The surface we are looking at belongs to a DUF3515 domain-containing protein from Streptomyces. Our binder covers an exposed strand, the loops nearby and parts of two short helices, a patch that offers backbone hydrogen bonds, nonpolar side chains and a few charges.

Here is the target: MLMAAAGCSSSSDADTGAAVPSPSAKEAAACAALDKALPDSVAGQKRHDPTPDSPLTARWGNGDAEIVLRCGIPRPEEMSDPTLPGVGVEGVDWTVQQRAEGPRFITQYRDPYVELLTGKRYANDASVLQPFGAPIQQAIAKTV

And here is the starting minibinder, 83 residues long: SKEKIIRDSRAQAVRLLNLYIKDNGIDSDPLKEKDLTVESFEQLSPKTPQVVFSFILKPRTPEGEVEKPLSITILYVPPKGEN

Predicted starting complex, target first:
Amino acid sequence: MLMAAAGCSSSSDADTGAAVPSPSAKEAAACAALDKALPDSVAGQKRHDPTPDSPLTARWGNGDAEIVLRCGIPRPEEMSDPTLPGVGVEGVDWTVQQRAEGPRFITQYRDPYVELLTGKRYANDASVLQPFGAPIQQAIAKTV
Amino acid sequence: SKEKIIRDSRAQAVRLLNLYIKDNGIDSDPLKEKDLTVESFEQLSPKTPQVVFSFILKPRTPEGEVEKPLSITILYVPPKGEN
């Protein structure tokens, strides 16, 4: 049956399919450069990477204070929605998507796209973006 | 100050809107700061003020110029090192 699930029904499949993007090799190289530049702490939360470990993902904190970065996500459909709030922080522009679980931030006009999923502690708080400015500017090129 | 926040947010809004126009191939003149009206200012948390601007987007179509009233929301985060 499918749970022979030769890797498709196991918990590792769910983790891999849900958490780790599949960018092109060029995009993955930019994401790896970003990963090396990321801070050890953000908003007082220490970095601890998700499982499986990948240069395309990073995590700080836990629970309501958690911050999860994914680099190399596909262009989100939301990028064409002008009603979503925008914010420029330390030279990086983001779209803000409010969620019950906490705000989601996606970079604008850079390739690859970088996503931050942040917990409820950061509701109405875009200052969490400040430490990501310099690393993203260093590693991720503008498209326009 | 509130005046500085609104001024800086207006400049950011114009910049982001003109990037939106360019990225989506919209046949419209670029917006200028004078084209934006402050619709609201809110302190949503102690850390991040929010400014909403209204404006009229004027895309050209084969039937003529159309007016689309729209709003943009800007979250303000001060540059690093500002008090």

All structures and binding effects here are computed estimates, and none has been tested by experiment.

At the start, the binder's third strand pairs with the backbone of target G86 through T73 and L75, and V77 follows, resting against target V89, A126, S127 and Q130. The binder's first helix makes two salt bridges, from R15 to target D93 and from D23 to target R75. Each trial changes the binder and is compared with the current lead, the best design so far.

## Trial 1: L44Q and K80L

We begin with L44Q and K80L, which together are predicted to strengthen binding. Leucine at loop position 80 keeps lysine's backbone hydrogen bond to target E90 and adds packing against E90 and Q130. Position 44, in the first strand, makes no lasting contact either way, while binder T48 gains a backbone bond to target N124. The added contacts plausibly help, and both changes carry forward.

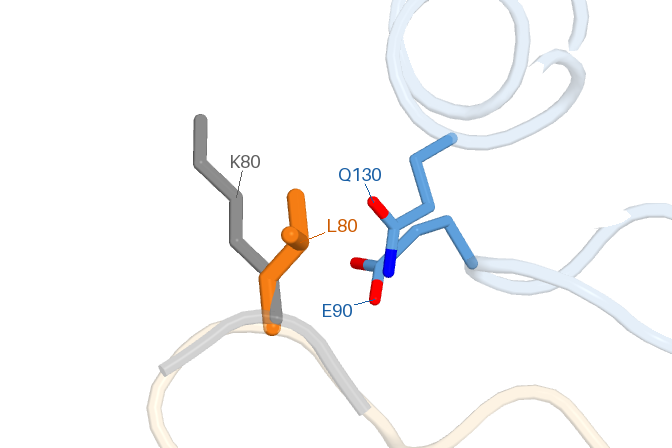
K80L beside target E90 and Q130, with the old side chain gray, the new one orange and target residues blue. Dashes in these pictures mark polar contacts in a single prediction; the description keeps to bonds found in a majority of the models.

## Trial 2: V38A, T73I and L80P

V38A, T73I and L80P are expected to hurt badly. Position 38 stays off the interface, and isoleucine 73 keeps threonine's contacts with target P85 and G86. Proline 80, however, loses the packing on target Q130 and the backbone bond to E90. Proline has no amide hydrogen to donate, which may contribute. We keep the current lead.

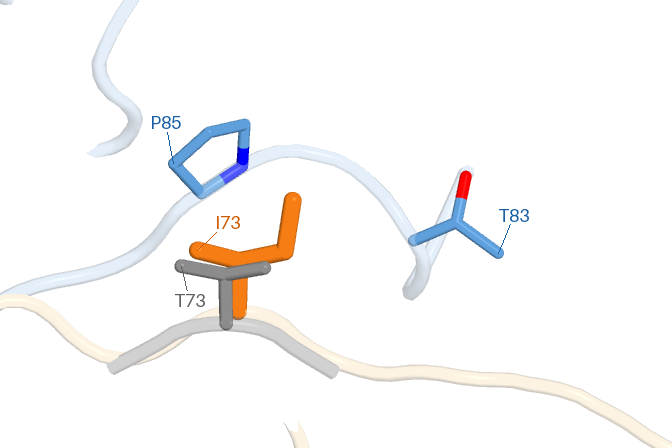
T73I with target T83 and P85.

## Trial 3: K47M, S71Y and I72A

With K47M, S71Y and I72A, binding is predicted to weaken sharply. The original residues only brush the target, K47 at N124 and the two strand residues around P82, and their replacements hold no stable contact. The binder also shifts, losing hydrogen bonds to target G88 and N124 and packing on V96. That shift may be the real cost.

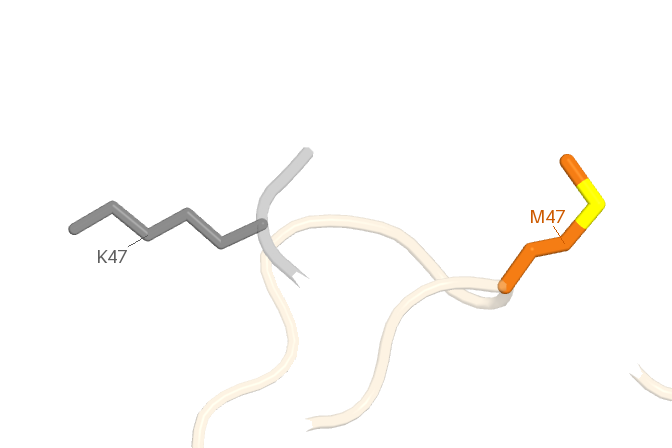
K47M, with the old binder laid onto the new pose and no target residue near enough to draw.

## Trial 4: L19M and T73P

L19M and T73P leave predicted binding about the same. Methionine takes over leucine's packing from the helix onto target Y109 and V144. Proline still sits on target P85 and keeps the backbone bond with G86, presumably because position 73 supplies the carbonyl, which proline retains. The current lead stays.

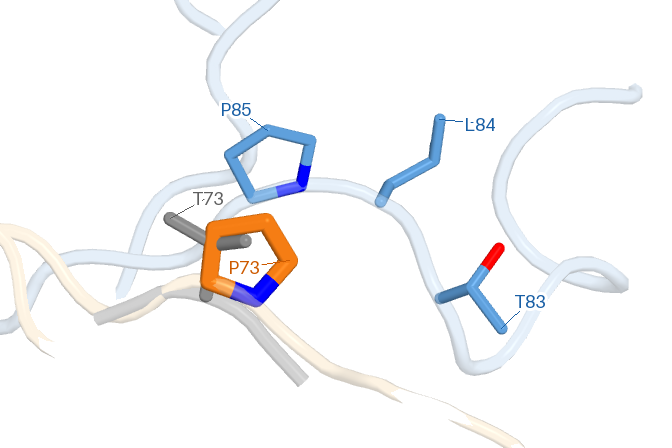
T73P next to target T83, L84 and P85.

## Trial 5: L19V and V77K

Next come L19V and V77K, expected to hurt a great deal. The variant cannot be placed reliably, so we reason from the old contacts. Valine may be too short to reach target Y109 and V144 as L19 does, and lysine brings a charge to where V77 nestles against target V89 and A126. Neither change is kept.

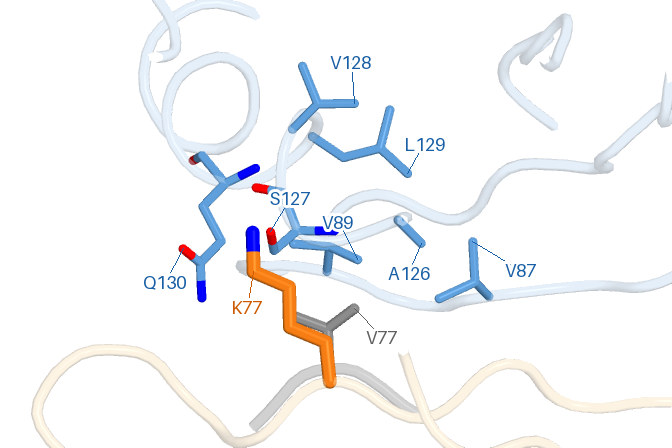
V77K overlaid on the earlier pose, among target residues including V89, A126, S127 and Q130.

## Trial 6: D23L, I72F and P79N

D23L, I72F and P79N are predicted to weaken binding greatly, and no dependable arrangement of the complex emerges. In the current lead, D23 pairs with target R75 and lies against Y109, whereas I72 and P79 only graze the target. Leucine cannot form that salt bridge, making it a natural suspect, though the three changes are not separated.

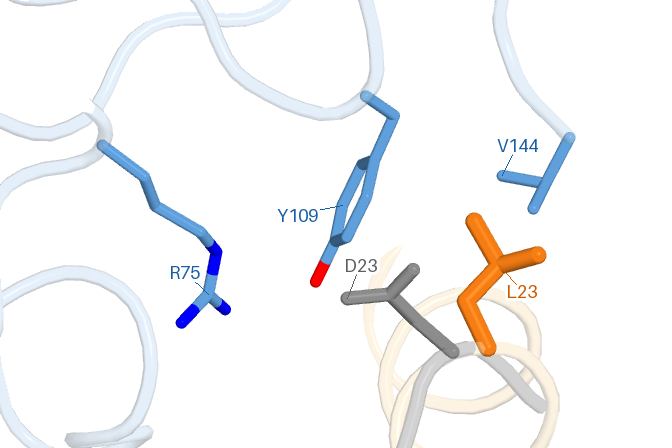
D23L on the earlier pose, with target R75, Y109 and V144.

## Trial 7: T48Q and V77F

Combining T48Q with V77F is expected to hurt severely. T48, in the second strand, hydrogen-bonds to the target backbone at N124 and A126, and V77 fits against A126 and its neighbors. Both replacements are larger and could crowd this area, but the variant's placement is too uncertain to show it.

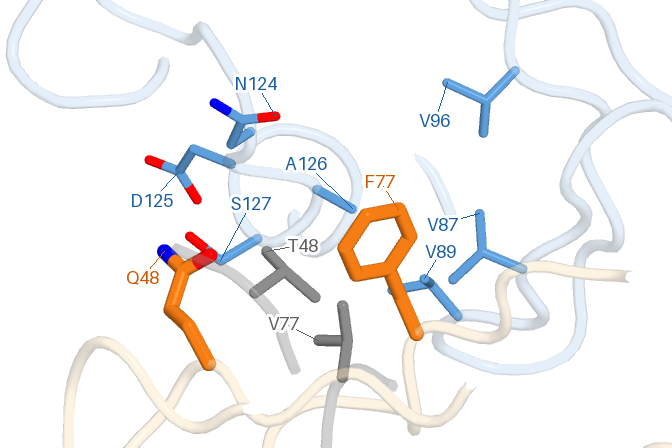
V77F and T48Q on the earlier pose, near target V89, N124, A126 and S127.

## Trial 8: K47T and T48V

For K47T and T48V, the prediction is much weaker binding. Threonine 47 leans on target N124, which lysine hardly reaches. Valine 48 keeps the backbone pairing with N124 but loses threonine's side-chain bonds to the target backbone at N124 and A126. Valine is nearly threonine's shape without the hydroxyl, so that small polar group probably matters.

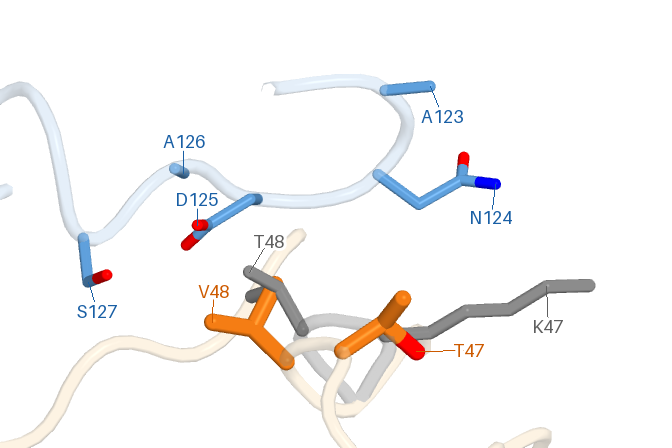
T48V and K47T along target A123 through S127.

## Trial 9: Y20Q and D23L

Two helix changes, Y20Q and D23L, are predicted to weaken binding substantially. We have no trustworthy model of the new contacts. The pair removes both the ring resting on target P82 and the charge facing target R75. D23L has now appeared in two poor variants, though never alone.

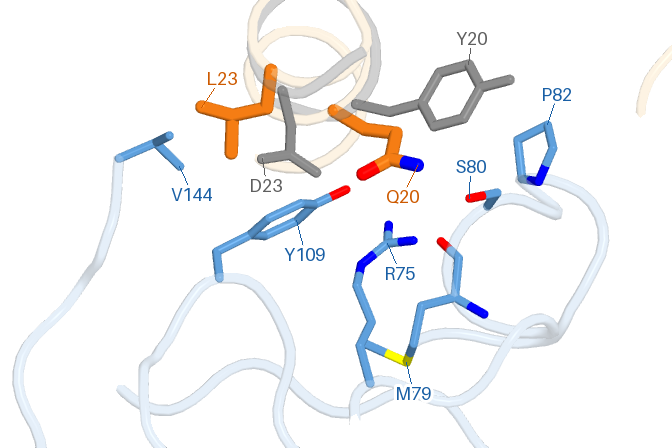
Y20Q and D23L on the earlier pose, with target R75, P82 and Y109.

## Trial 10: P46R, L75Y and P79V

P46R, L75Y and P79V are expected to hurt heavily, leaving the binder's position unresolved. The two loop prolines have little or no target contact, but L75 lies against target V87 and V96. Tyrosine may fit that nonpolar spot poorly, and replacing the prolines could also loosen the loops.

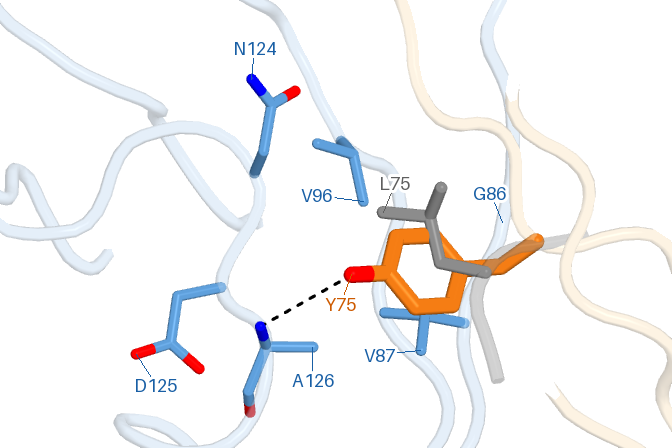
L75Y near target G86, V87, V96 and A126.

## Trial 11: L16T and S71H

Now take L16T and S71H: binding is predicted to weaken markedly. L16 reaches from the helix to target G86 and D93, while S71 skims target P82 and T83. A shorter, more polar threonine might give up that packing, but without a reliable complex we cannot assign the cause.

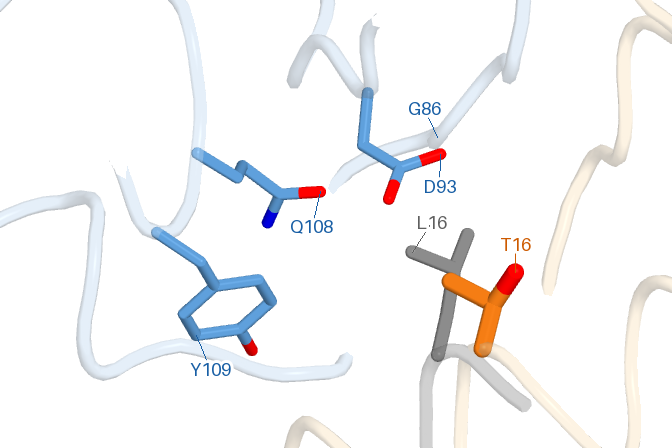
L16T on the earlier pose, with target G86, D93, Q108 and Y109.

## Trial 12: I74Q and L80G

I74Q and L80G are expected to hurt. Strand position 74 has only a glancing contact with target G86, before and after. Glycine 80 preserves the backbone bond to target E90 but has no side chain to cover E90 and Q130. This suggests that leucine's packing counts in addition to the bond.

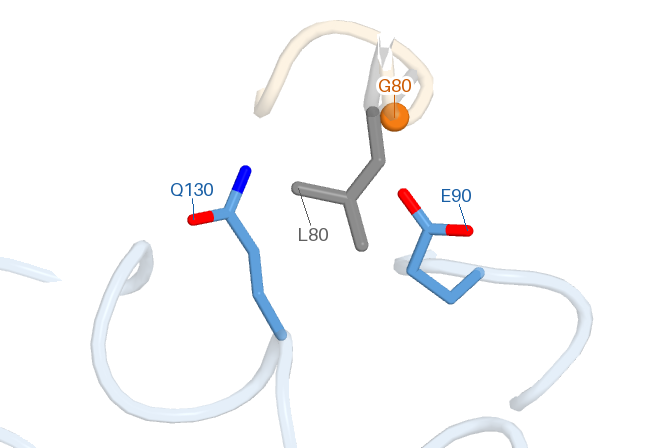
L80G beside target E90 and Q130.

## Trial 13: L75S and P79Y

L75S with P79Y is predicted to weaken binding greatly, and the binder finds no convincing placement. P79 has only marginal contact with target E90. Serine at 75 is small and polar, so it probably cannot replace leucine against target V87 and V96. Both a larger and a smaller residue here have now fared poorly, each alongside a change at 79.

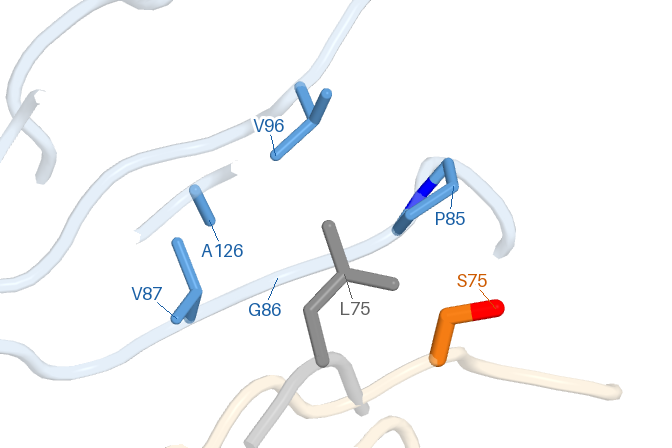
L75S on the earlier pose, near target G86, V87 and V96.

## Trial 14: Y20K and T73I

Y20K and T73I are expected to hurt badly. Yet lysine retains tyrosine's packing on target P82 and backbone bond to Y109, and adds a hydrogen bond to Q108. Isoleucine keeps the contacts with target P85 and G86. The contacts do not explain this result, although T73I is shared with trial 2.

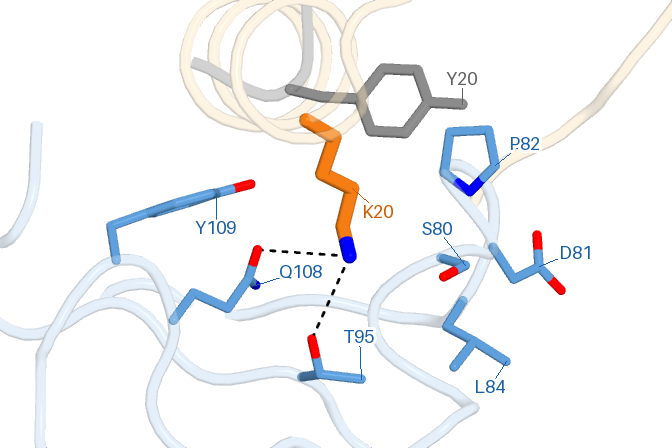
Y20K among target residues including P82, L84, Q108 and Y109.

## Trial 15: K47L and L80K

After K47L and L80K, predicted binding is far weaker. Position 47 trades a faint contact with target N124 for packing on D125, putting a nonpolar group beside an acid. The restored lysine 80 still contacts target E90 but loses leucine's packing on Q130. Either could contribute, and the current lead remains the design from trial 1.

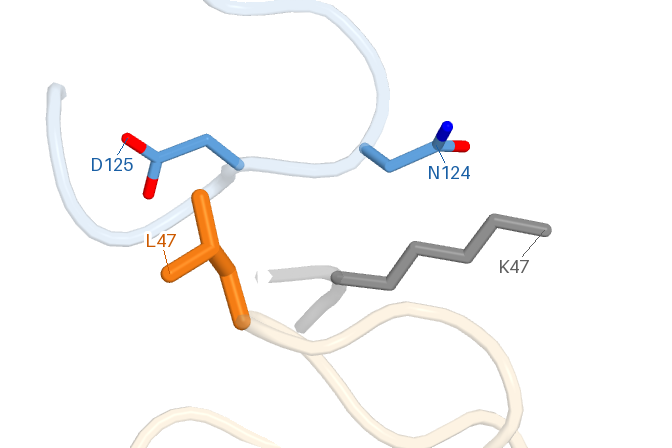
K47L with target N124 and D125.

## Trial 16: S71V and P78I

S71V and P78I are predicted to weaken binding severely. S71 lightly meets target P82 and T83, as P78 does target E90 and Q130, and the variant gives no reliable structure to compare. Such slight contacts explain little, though proline may help shape the loop carrying binder V77 and L80.

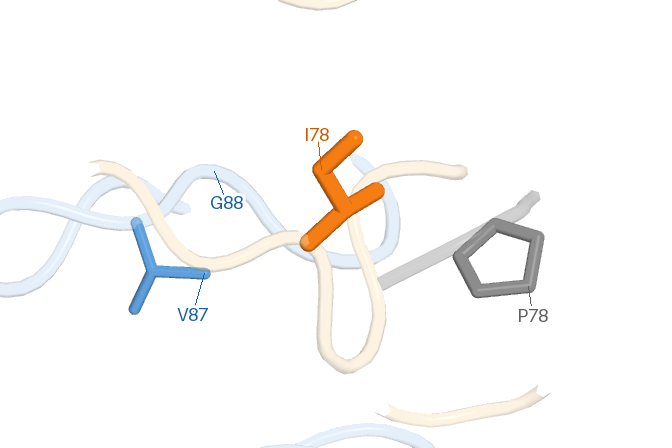
P78I on the earlier pose, with target V87 and G88.

## Trial 17: Q12F and Y20R

Two helix changes, Q12F and Y20R, are expected to help. Phenylalanine exchanges glutamine's hydrogen bond to target G88 for packing across G86, V87, G88 and D93, where the glycines leave room for a flat ring. Arginine keeps tyrosine's contacts and adds hydrogen bonds to target Q108 and the backbone of P82 and L84, plus packing on L84. Its branched tip can bridge several acceptors, whereas lysine in trial 14 adds only Q108.

Nearby, binder N24 engages target M79 and S80, and binder I26 meets target P82, although L16 loses its contact with target D93. We cannot divide the credit, and both changes enter the current lead.

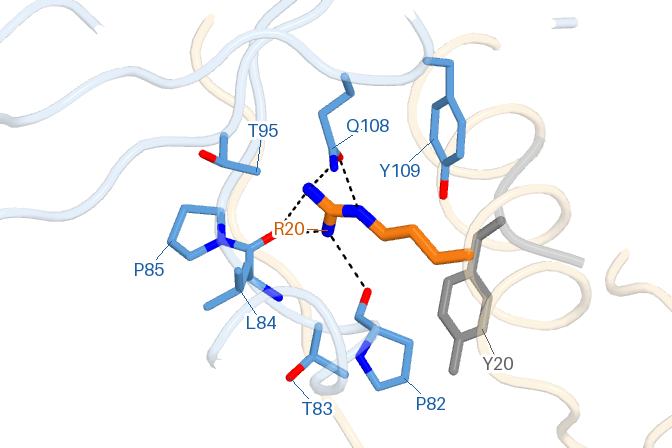
Y20R among target residues including P82, L84, Q108 and Y109.

## Trial 18: Q44L, P49F and S71A

Q44L, P49F and S71A are predicted to strengthen binding. Leucine returns to position 44 and now rests on target N124, where glutamine has no lasting contact. Position 49 remains off the interface, and alanine 71, like serine, just grazes target T83. Binder S45 and T48 gain contacts with target N124, and K47 with target S127, suggesting that this whole segment settles more closely. All three changes carry forward.

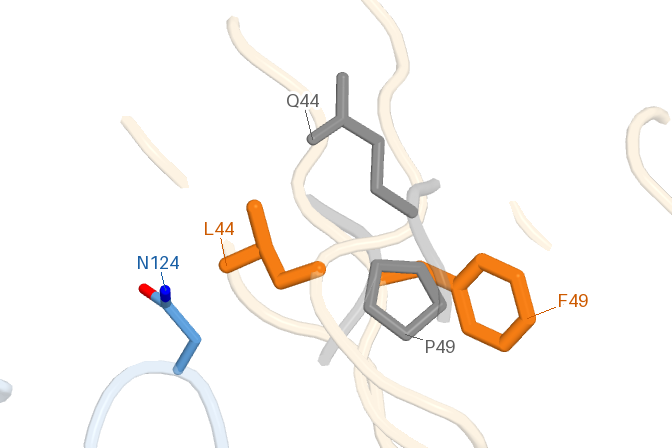
Q44L and P49F with target N124, the old binder laid onto the new pose.

## Trial 19: K47N and L75I

K47N and L75I are expected to make little difference. Asparagine loosens the contact that lysine makes with target S127. Isoleucine keeps the backbone pairing with target G86 and the packing on V87, but loses V96. A similar aliphatic residue therefore seems tolerable at 75. The current lead is unchanged.

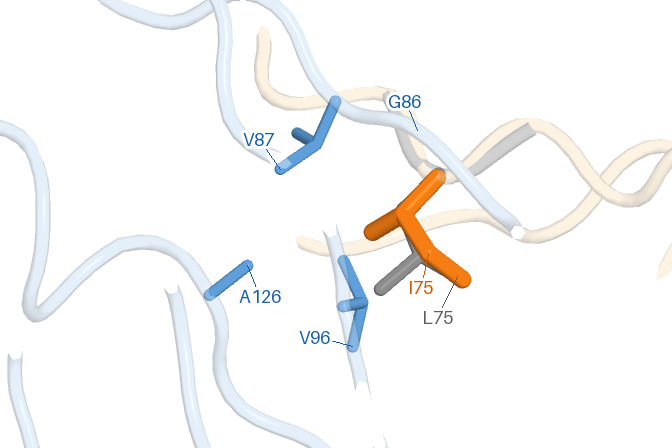
L75I with target G86, V87, V96 and A126.

## What this target wants

The best design overall comes from trial 18 and is predicted to bind far more strongly than the start. It carries Q12F, Y20R, P49F, S71A and K80L.

Its sequence is: SKEKIIRDSRAFAVRLLNLRIKDNGIDSDPLKEKDLTVESFEQLSPKTFQVVFSFILKPRTPEGEVEKPLAITILYVPPLGEN

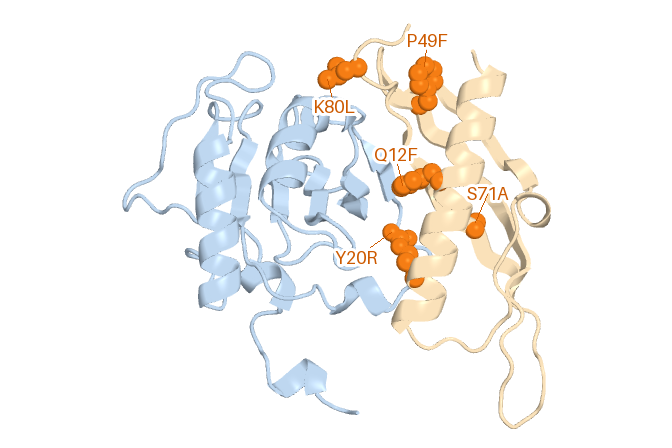
The final complex, with the target pale blue, the binder pale orange and side chains that differ from the start as orange spheres.

Because the changes come in groups, lessons about single positions remain inferences. The predictions favor a binder strand paired with target G86 through positions 73 and 75, with a medium aliphatic side chain at 75. Beyond it, they favor a compact valine at 77 and a leucine at 80 that covers target E90 and Q130 while keeping its backbone bond.

On the binder's helix, they favor an aromatic ring at 12, nonpolar residues at 16 and 19, and arginine at 20 to reach the target backbone at P82 and L84. Binder R15 and D23 supply the charges opposite target D93 and R75. Around target N124, the preference is for leucine at 44 and threonine's hydroxyl at 48.

What the predictions argue against is charge or bulk at binder position 77, serine or tyrosine at 75, isoleucine at 73, proline or glycine at 80, and giving up either the acid at 23 or the hydroxyl at 48.